# Substitutions in a nanobody against an ABC transporter permease

The target was an ABC transporter permease: MTLLRHRTVGFLLAVAVLWGGWEAFIRLTAPGRIDPALARALGGGPVDVAVTLGFTPEEFHIRLFQTYGVVSGVRGTTVLMNRVRDEDVQRIARHYWVQRIAPR

The starting nanobody, numbered sequentially along its chain, was: QVQLQESGGGLVQAGGSLRLSCAASGGTSSIVMMAWFRQAPGKAREFAAGIEVRDGGTDYEDSVKGRFTISRDNAKNTMYLQMNSLKPEDTAVYYCAALTMRRGGGGGLDKVKSYWGKGTQVTVSS

Backbone model:
């Protein structure tokens, strides 16, 4: 009796740990490209951001980013943007070829 | 080197539908994203719809959301754009585009290149 109850509890705890580990993994990987200071500023209206790509942007990237806000400049591998809405910050971050989004 | 061939453009009445296709060939294994851009007469080329290769995630310009659906057949390296409820303002040359990527080793820059098709005309009459 006791052993069976401990094995059931152990199984449920293992499932909870695996589920919790999976949830933590998702949360750590999904928002990791957004700077925490920027993440805290979301919801307060459009923001100015610097989007680091890790490569020099081409027309493809500039035209795509113009859908997210005003492209104000390019500095090396970083696209400078103004008036980017909260939802558009998330859309930029979904592109796995985007390295980081930071406030500026 | 990736080569892109668009097809499926043409003339259609307002409210009608068209399906665009873009076949990719060459070094297609490094493609990370494909997209449709469009250029209306006298305007700059603009993004219409895109699809990420790895997770199938899609993105749309606001004016086409709900009317256009992008999809991709990985086995054929072919991207599609289903355009429904077409309006005269959708009249444009539609360009297929693809991004390729190789990660930079040891802190070097990523190698990302964009490739463009020649475009296919879509005309929506009122």
């Amino acid at each position: 009796m006791t052993l069976l109850r401990h094995r059931t509890v152990g199984f449920l705890l293992a499932v909870a740990v695996l589920w919790g580990g999976w949830e933590a993994f998702i949360r750590l990987t999904a928002p990791g490209r957004i700077d925490p200071a920027l993440a805290r500023a979301l919801g307060g209206g459009p923001v100015d951001v610097a989007v680091t790509l890790g490569f020099t942007p081409e027309e493809f990237h500039i035209r795509l980013f113009q859908t997210y806000g005003v492209v104000s400049g390019v500095r090396g591998t970083t696209v400078l943007m103004n008036r980017v809405r909260d939802e558009d910050v998330q859309r930029i971050a979904r592109h796995y070829w985007v390295q980081r989004i930071a406030p500026r | 080197q990736v080569q892109l061939q668009e097809s499926g453009g043409g003339l259609v009445q307002a409210g009608g539908s068209l399906r665009l296709s873009c076949a990719a060939s060459g070094g297609t294994s490094s493609i990370v994203m494909m997209a449709w851009f469009r250029q209306a007469p006298g305007k700059a080329r603009e993004f219409a719809a895109g699809i990420e290769v790895r997770d199938g995630g899609t993105d749309y310009e606001d004016s086409v959301k709900g009317r256009f659906t992008i999809s991709r057949d990985n086995a054929k390296n072919t991207m599609y754009l289903q355009m429904n409820s077409l309006k005269p303002e959708d009249t444009a040359v539609y360009y297929c585009a693809a991004l390729t990527m190789r990660r930079g080793g040891g802190g070097g820059l990523d190698k990302v290149k964009s490739y463009w098709g020649k475009g296919t005309q879509v005309t929506v009459s009122s």

Every structure here was a computed model, and every binding outcome a prediction rather than a measurement.

## L109->E and S114->G

The first design, L109->E with S114->G, was predicted to bind far less strongly than the starting sequence. Both substitutions lay in CDR3. Leucine had rested against target T77, whereas glutamate lay against target F55 and hydrogen-bonded to the T56 backbone. Glycine kept the backbone hydrogen bond to target E58, but lost serine's side-chain bond to it and the contact with F60. Binder D110 also lost its backbone bond to target G54, so the cost was probably spread along the loop. The start remained the parent sequence.

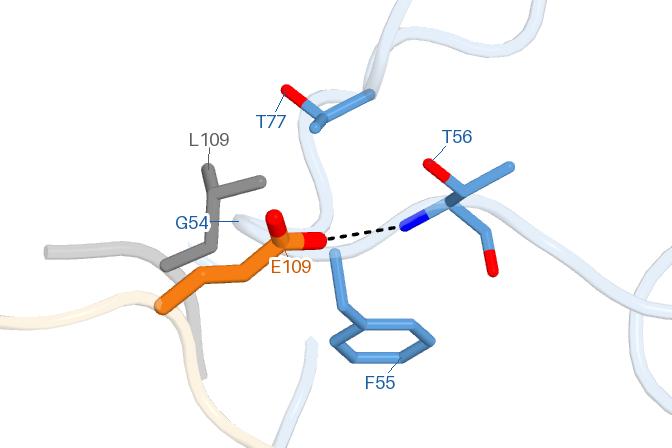
L109->E is shown near target G54, F55, T56 and T77, with the old side chain gray, the new one orange and the target's residues blue. These views use one predicted model apiece and draw its polar contacts as dashes; some don't hold up in repeat predictions, and the text doesn't count them.

## L99->Q and D110->N

Set against the parent sequence, the design with L99->Q and D110->N was a stronger predicted binder. In CDR3, L99 had touched target F60, H61 and W97. Glutamine gave up W97 but kept the others, and its amide hydrogen-bonded to H61. N110 retained the backbone bond to target G54, although aspartate's packing on G54 and F55 disappeared, as did its hydrogen bond to the target's own Q99. Giving the histidine a polar partner may have helped, but neither substitution was tested alone. This design became the parent sequence.

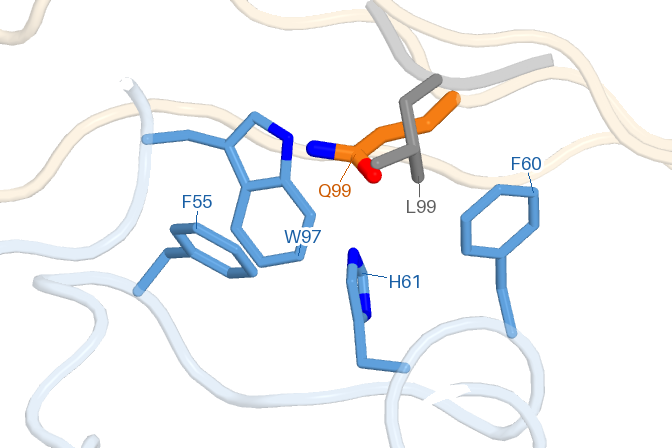
L99->Q is shown with target F55, F60, H61 and W97.

## D59->T and S114->F

Next came D59->T with S114->F, which badly hurt predicted binding. The model could not place this design reliably, leaving only the old contacts as clues. In CDR2, D59 had hydrogen-bonded to target Y68 and formed a salt bridge with R91. Neutral threonine could not supply that charge, and phenylalanine lacked the hydroxyl that S114 had offered target E58.

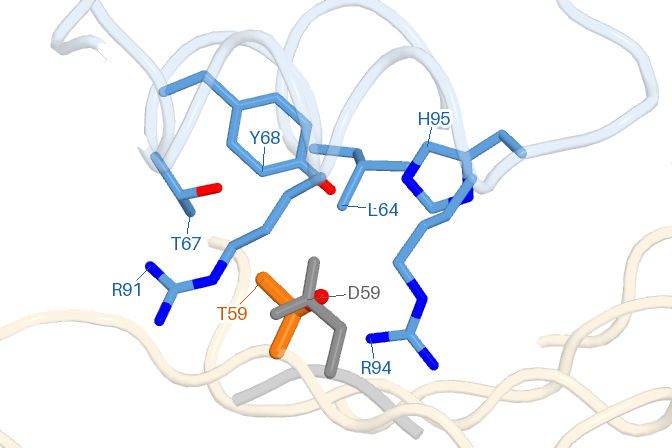
D59->T is shown with target Y68, R91 and their neighbors.

## E52->L and R54->N

With E52->L and R54->N included, the binder was expected to track the parent sequence closely. In CDR2, leucine traded glutamate's hydrogen bonds to target H95 and W97 for packing on H95 and Y96. Asparagine lay against target Y96, as arginine had. Elsewhere, binder V32 gained a backbone bond to that tyrosine, while binder W116 lost contact with target E59. The exchanges apparently balanced, and the parent sequence was kept.

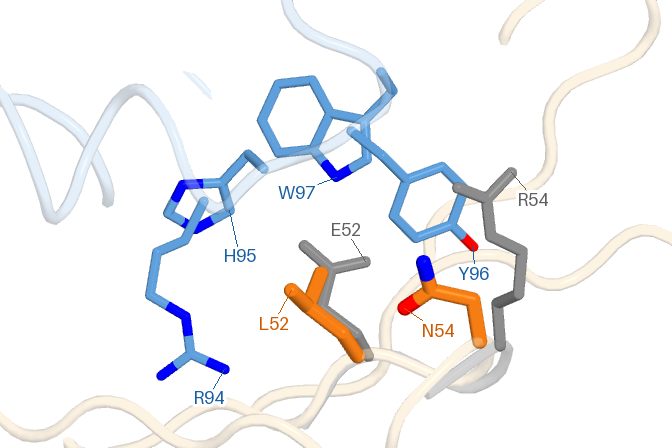
E52->L and R54->N are shown with target R94, H95, Y96 and W97.

## Q99->L and S114->E

For Q99->L with S114->E, predicted affinity went down. Leucine still touched target F60 and H61 but could not hydrogen-bond to the histidine. Glutamate at 114 found a bond to the backbone of target F60, yet it put a negative charge beside target E58, serine's former partner. Repulsion there plausibly added to the loss.

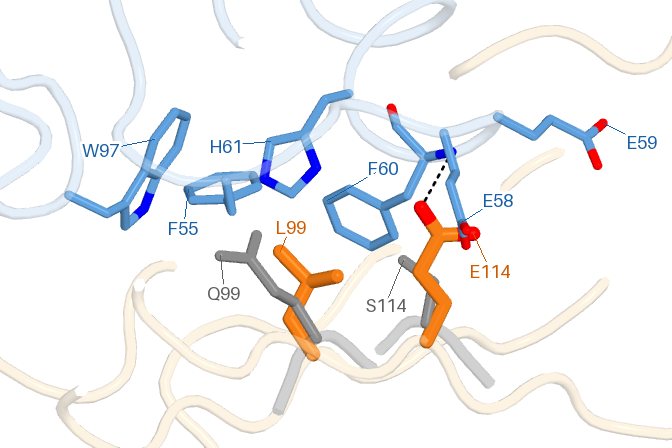
S114->E and Q99->L are shown with target E58, F60, H61 and W97.

## R54->M, L109->M and S114->P

In silico, R54->M, L109->M and S114->P together lowered affinity relative to the parent sequence. M54 preserved the contact with target Y96, but M109 only grazed target G54 and T77, where leucine had packed. Proline sat against target E58 and F60. Having neither a backbone NH nor a hydroxyl, it could not reproduce serine's hydrogen bonds, which was probably part of the cost.

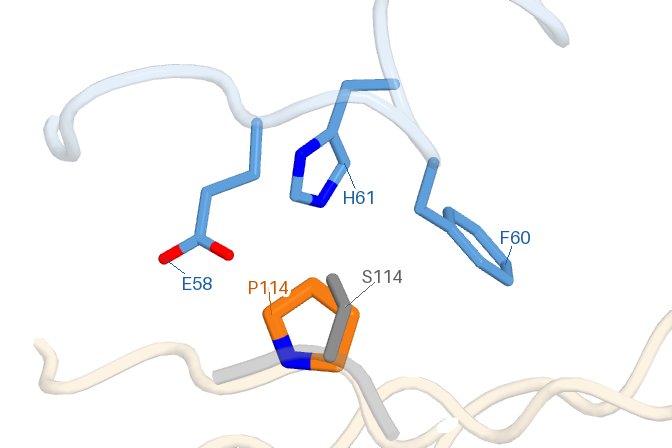
S114->P is shown with target E58, F60 and H61.

## V32->I, R54->E and Q99->L

The design carrying V32->I, R54->E and Q99->L was computed to bind much less strongly than the parent sequence. In CDR1, residue 32 switched from target Y96 to W97, and E54 scarcely reached Y96, so that tyrosine was largely abandoned. Leucine again removed the hydrogen bond to target H61. Binder R45, in the framework, also lost its salt bridge with target E59, suggesting a wider disturbance.

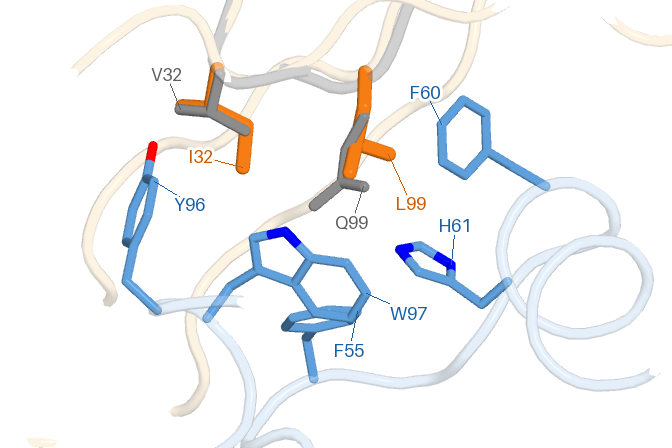
Q99->L and V32->I are shown with target F60, H61, Y96 and W97.

## Q99->L and N110->G

Compared with the parent sequence, Q99->L with N110->G gave a weaker predicted binder. Leucine reached target W97 as well as F60 and H61, but without glutamine's hydrogen bond. Glycine made no lasting contact where asparagine had bonded, backbone to backbone, with target G54. Even a backbone bond can depend on the side chain, and glycine may have left the loop too flexible.

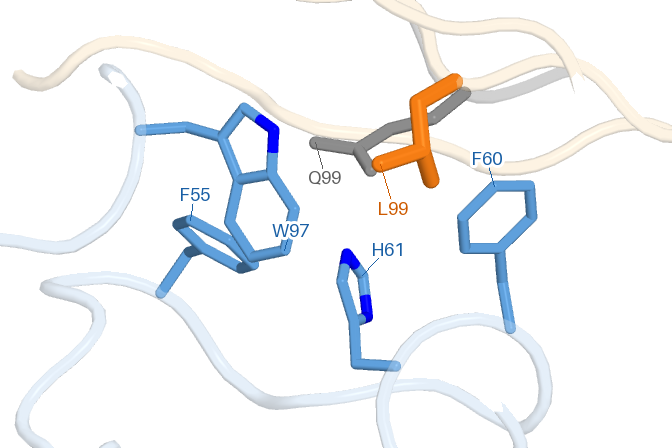
Q99->L is shown with target F55, F60, H61 and W97.

## N110->T and K113->P

Binding was then modeled for N110->T with K113->P, which hurt it severely. Threonine lost the backbone bond to target G54 and found no stable replacement. Residue 113 only brushed target E58 before and after. These contacts hardly explained so large a drop, though a branched threonine and a rigid proline might have reshaped CDR3.

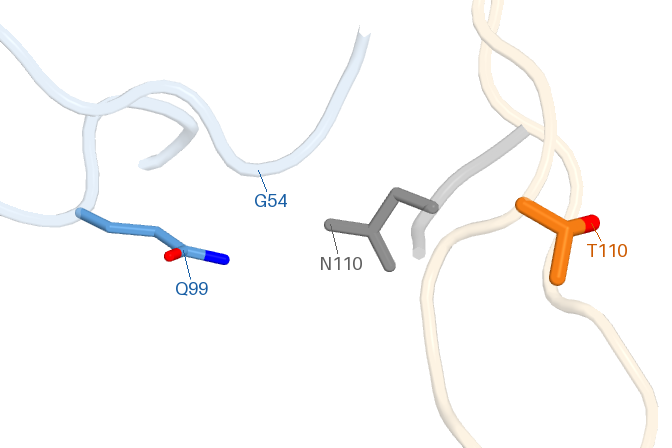
N110->T is shown with the target's G54 and Q99.

## V32->F, D59->E and S114->L

With V32->F, D59->E and S114->L in place, the binder was expected to fall far short of the parent sequence. Residue 32 left target Y96 for F55, H61 and W97. Glutamate at 59 kept aspartate's links to target Y68 and R91 and added L64 and H95. However, L114 lost the hydrogen bonds to target E58, binder Q99 its bond to target H61, and binder D62 its salt bridge with target R85. Extra packing apparently could not repay those polar losses.

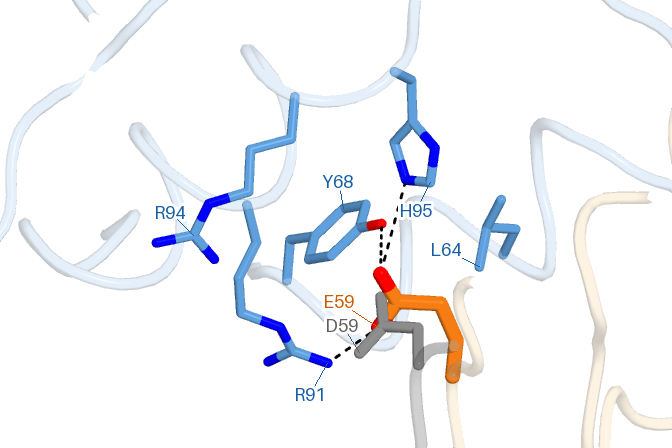
D59->E is shown with target L64, Y68, R91 and H95.

## Q99->I and S114->I

For Q99->I with S114->I, computed affinity was sharply down, and no dependable binding geometry emerged. Glutamine and serine had hydrogen-bonded to target H61 and E58, respectively. Isoleucine's side chain could do neither job, and its branching near the backbone may also have fitted poorly.

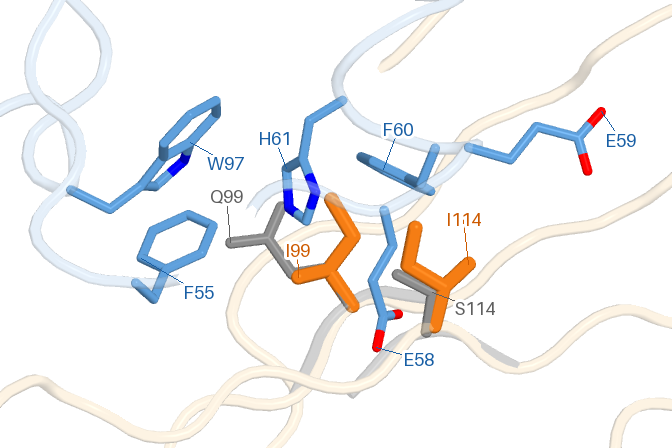
Q99->I and S114->I are laid onto the parent's pose near target E58, F60 and H61.

## Q99->Y, V112->N and S114->R

In the calculations, Q99->Y, V112->N and S114->R greatly lowered affinity. The complex was too uncertain to assign new contacts. Tyrosine may have crowded glutamine's place beside target F60 and H61, while polar asparagine replaced a valine that had leaned on target F55. Arginine might have seemed a natural partner for target E58, but it did not rescue this combination.

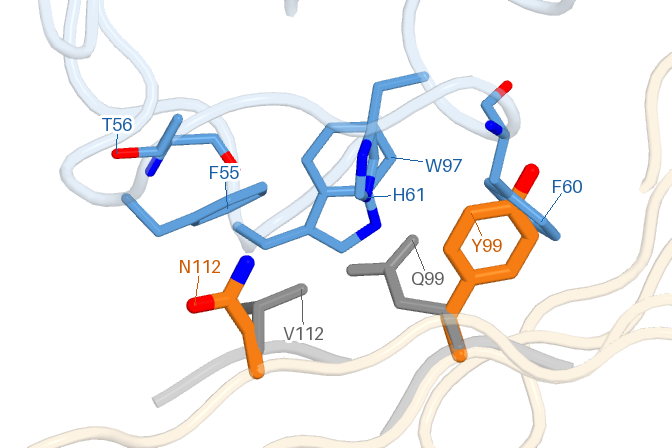
Q99->Y and V112->N are laid onto the parent's pose near target F55, F60, H61 and W97.

## E52->D, L109->Y and S114->L

The design with E52->D, L109->Y and S114->L was predicted to bind less strongly than the parent sequence. The shorter aspartate lost the hydrogen bonds to target H95 and W97, without the packing that leucine had provided at 52. Tyrosine left target T77 and only skimmed G54. L114 lay against target E58, F60 and H61, again at the expense of serine's hydrogen bonds. Any of these could have contributed.

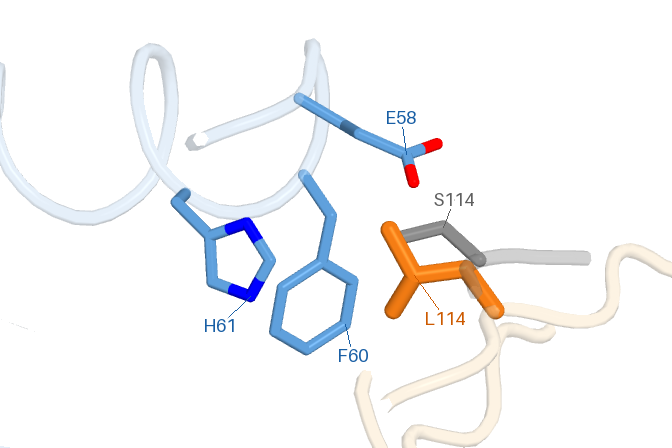
S114->L is shown with target E58, F60 and H61.

## E52->T, R54->I and Q99->M

Set against the parent sequence, the design with E52->T, R54->I and Q99->M was a stronger binder in the model. Threonine gave up the hydrogen bonds to target H95 and W97 to rest on Y96, and isoleucine maintained arginine's contact with that ring. Methionine lost the hydrogen bond to target H61 but extended the packing from F60 and H61 to F55 and W97. That bond was therefore dispensable in this setting. A flexible, nonpolar chain plausibly suited the aromatic cluster, although the CDR2 substitutions may have shared the credit. This design, still carrying N110, became the parent sequence.

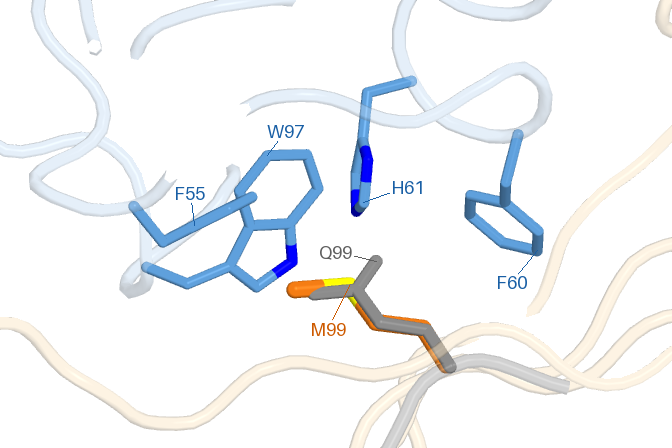
Q99->M is shown with target F55, F60, H61 and W97.

## I54->R and M99->P

I54->R was evaluated with M99->P, and the pair greatly harmed predicted binding, leaving no trustworthy pose. Arginine at 54 had contacted target Y96 in earlier parents, as isoleucine did, so proline was the likelier cause. It lacked methionine's reach toward target F55, F60, H61 and W97, and it would have constrained the backbone.

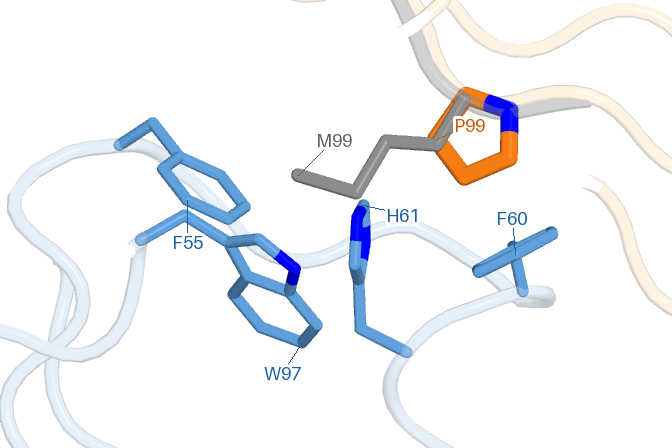
M99->P is laid onto the parent's pose near target F55, F60, H61 and W97.

## A35->L and A98->T

With A35->L and A98->T included, the binder was expected to underperform the parent sequence by a wide margin. Its placement on the target was unresolved. A35 in CDR1 had sat against target F60, while A98 in CDR3 had hardly touched it. The small alanine at 35 probably left room for the ring that leucine would have filled.

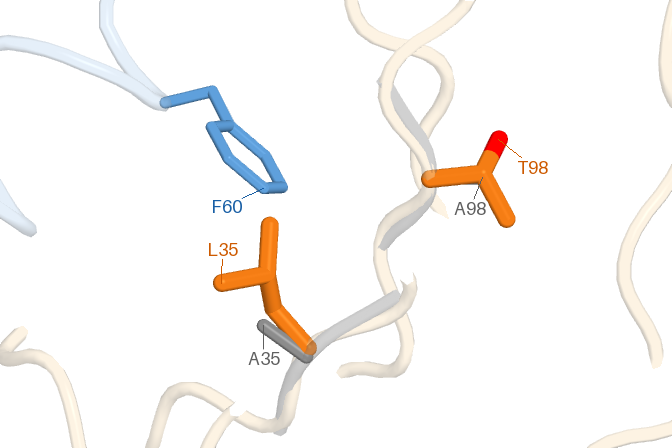
A35->L and A98->T are laid onto the parent's pose beside target F60.

## A97->Q and K113->R

For A97->Q with K113->R, predicted affinity dropped steeply, again without a reliable complex. The arginine conserved the charge of a lysine that had only marginal contact with target E58. Binder A97, however, had directly met target F60, so a longer, polar glutamine there seemed the more probable problem.

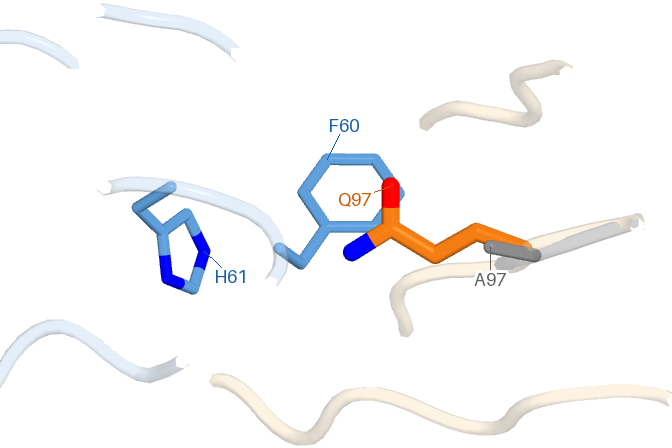
A97->Q is laid onto the parent's pose beside target F60 and H61.

## L109->D and K113->D

In silico, L109->D with K113->D reduced affinity far below that of the parent sequence, and no convincing pose was found. Aspartate at 109 removed the nonpolar side chain that had rested on target T77, and at 113 it reversed a charge near target E58. Added negative charge may have been unwelcome beside that acidic patch.

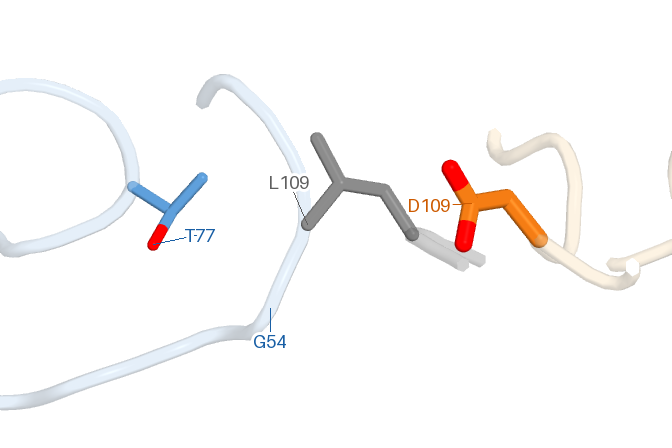
L109->D is laid onto the parent's pose near target G54 and T77.

## What the predictions favored

The best design overall carried E52->T, R54->I, L99->M and D110->N relative to the start: QVQLQESGGGLVQAGGSLRLSCAASGGTSSIVMMAWFRQAPGKAREFAAGITVIDGGTDYEDSVKGRFTISRDNAKNTMYLQMNSLKPEDTAVYYCAAMTMRRGGGGGLNKVKSYWGKGTQVTVSS

It was predicted to bind far better than the starting nanobody, and its interface was modeled with confidence.

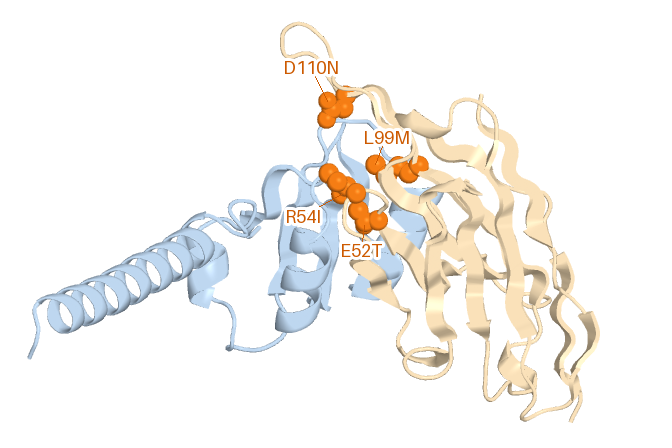
The whole final complex is shown with the target pale blue, the binder pale orange and the side chains that differ from the start as orange spheres.

So what did this target want? Because substitutions always came in groups, the preferences at each position remained inferences. The predictions favored a nonpolar cradle around target F60, with small alanines at binder positions 35 and 97 among the larger M33, F37 and W116. At binder position 99, they favored a flexible, unbranched chain, methionine or glutamine, over leucine, isoleucine, tyrosine or proline. Binder positions 52 and 54 were more tolerant, with the uncharged T52 and I54 joining V32 on target Y96.

Around that core, the predictions favored keeping the polar anchors: binder S114 with target E58, the N110 backbone with target G54, D59 with target Y68 and R91, D62 with target R85 and R91, and R45 with target E59. Nonpolar L109 and V112 in the binder covered target T77 and F55. The changes to avoid were added bulk at 35 and 97, proline or extra acidic residues in CDR3, and replacement of S114, since every design lacking that small hydrogen-bond donor was predicted to bind more weakly than its parent sequence.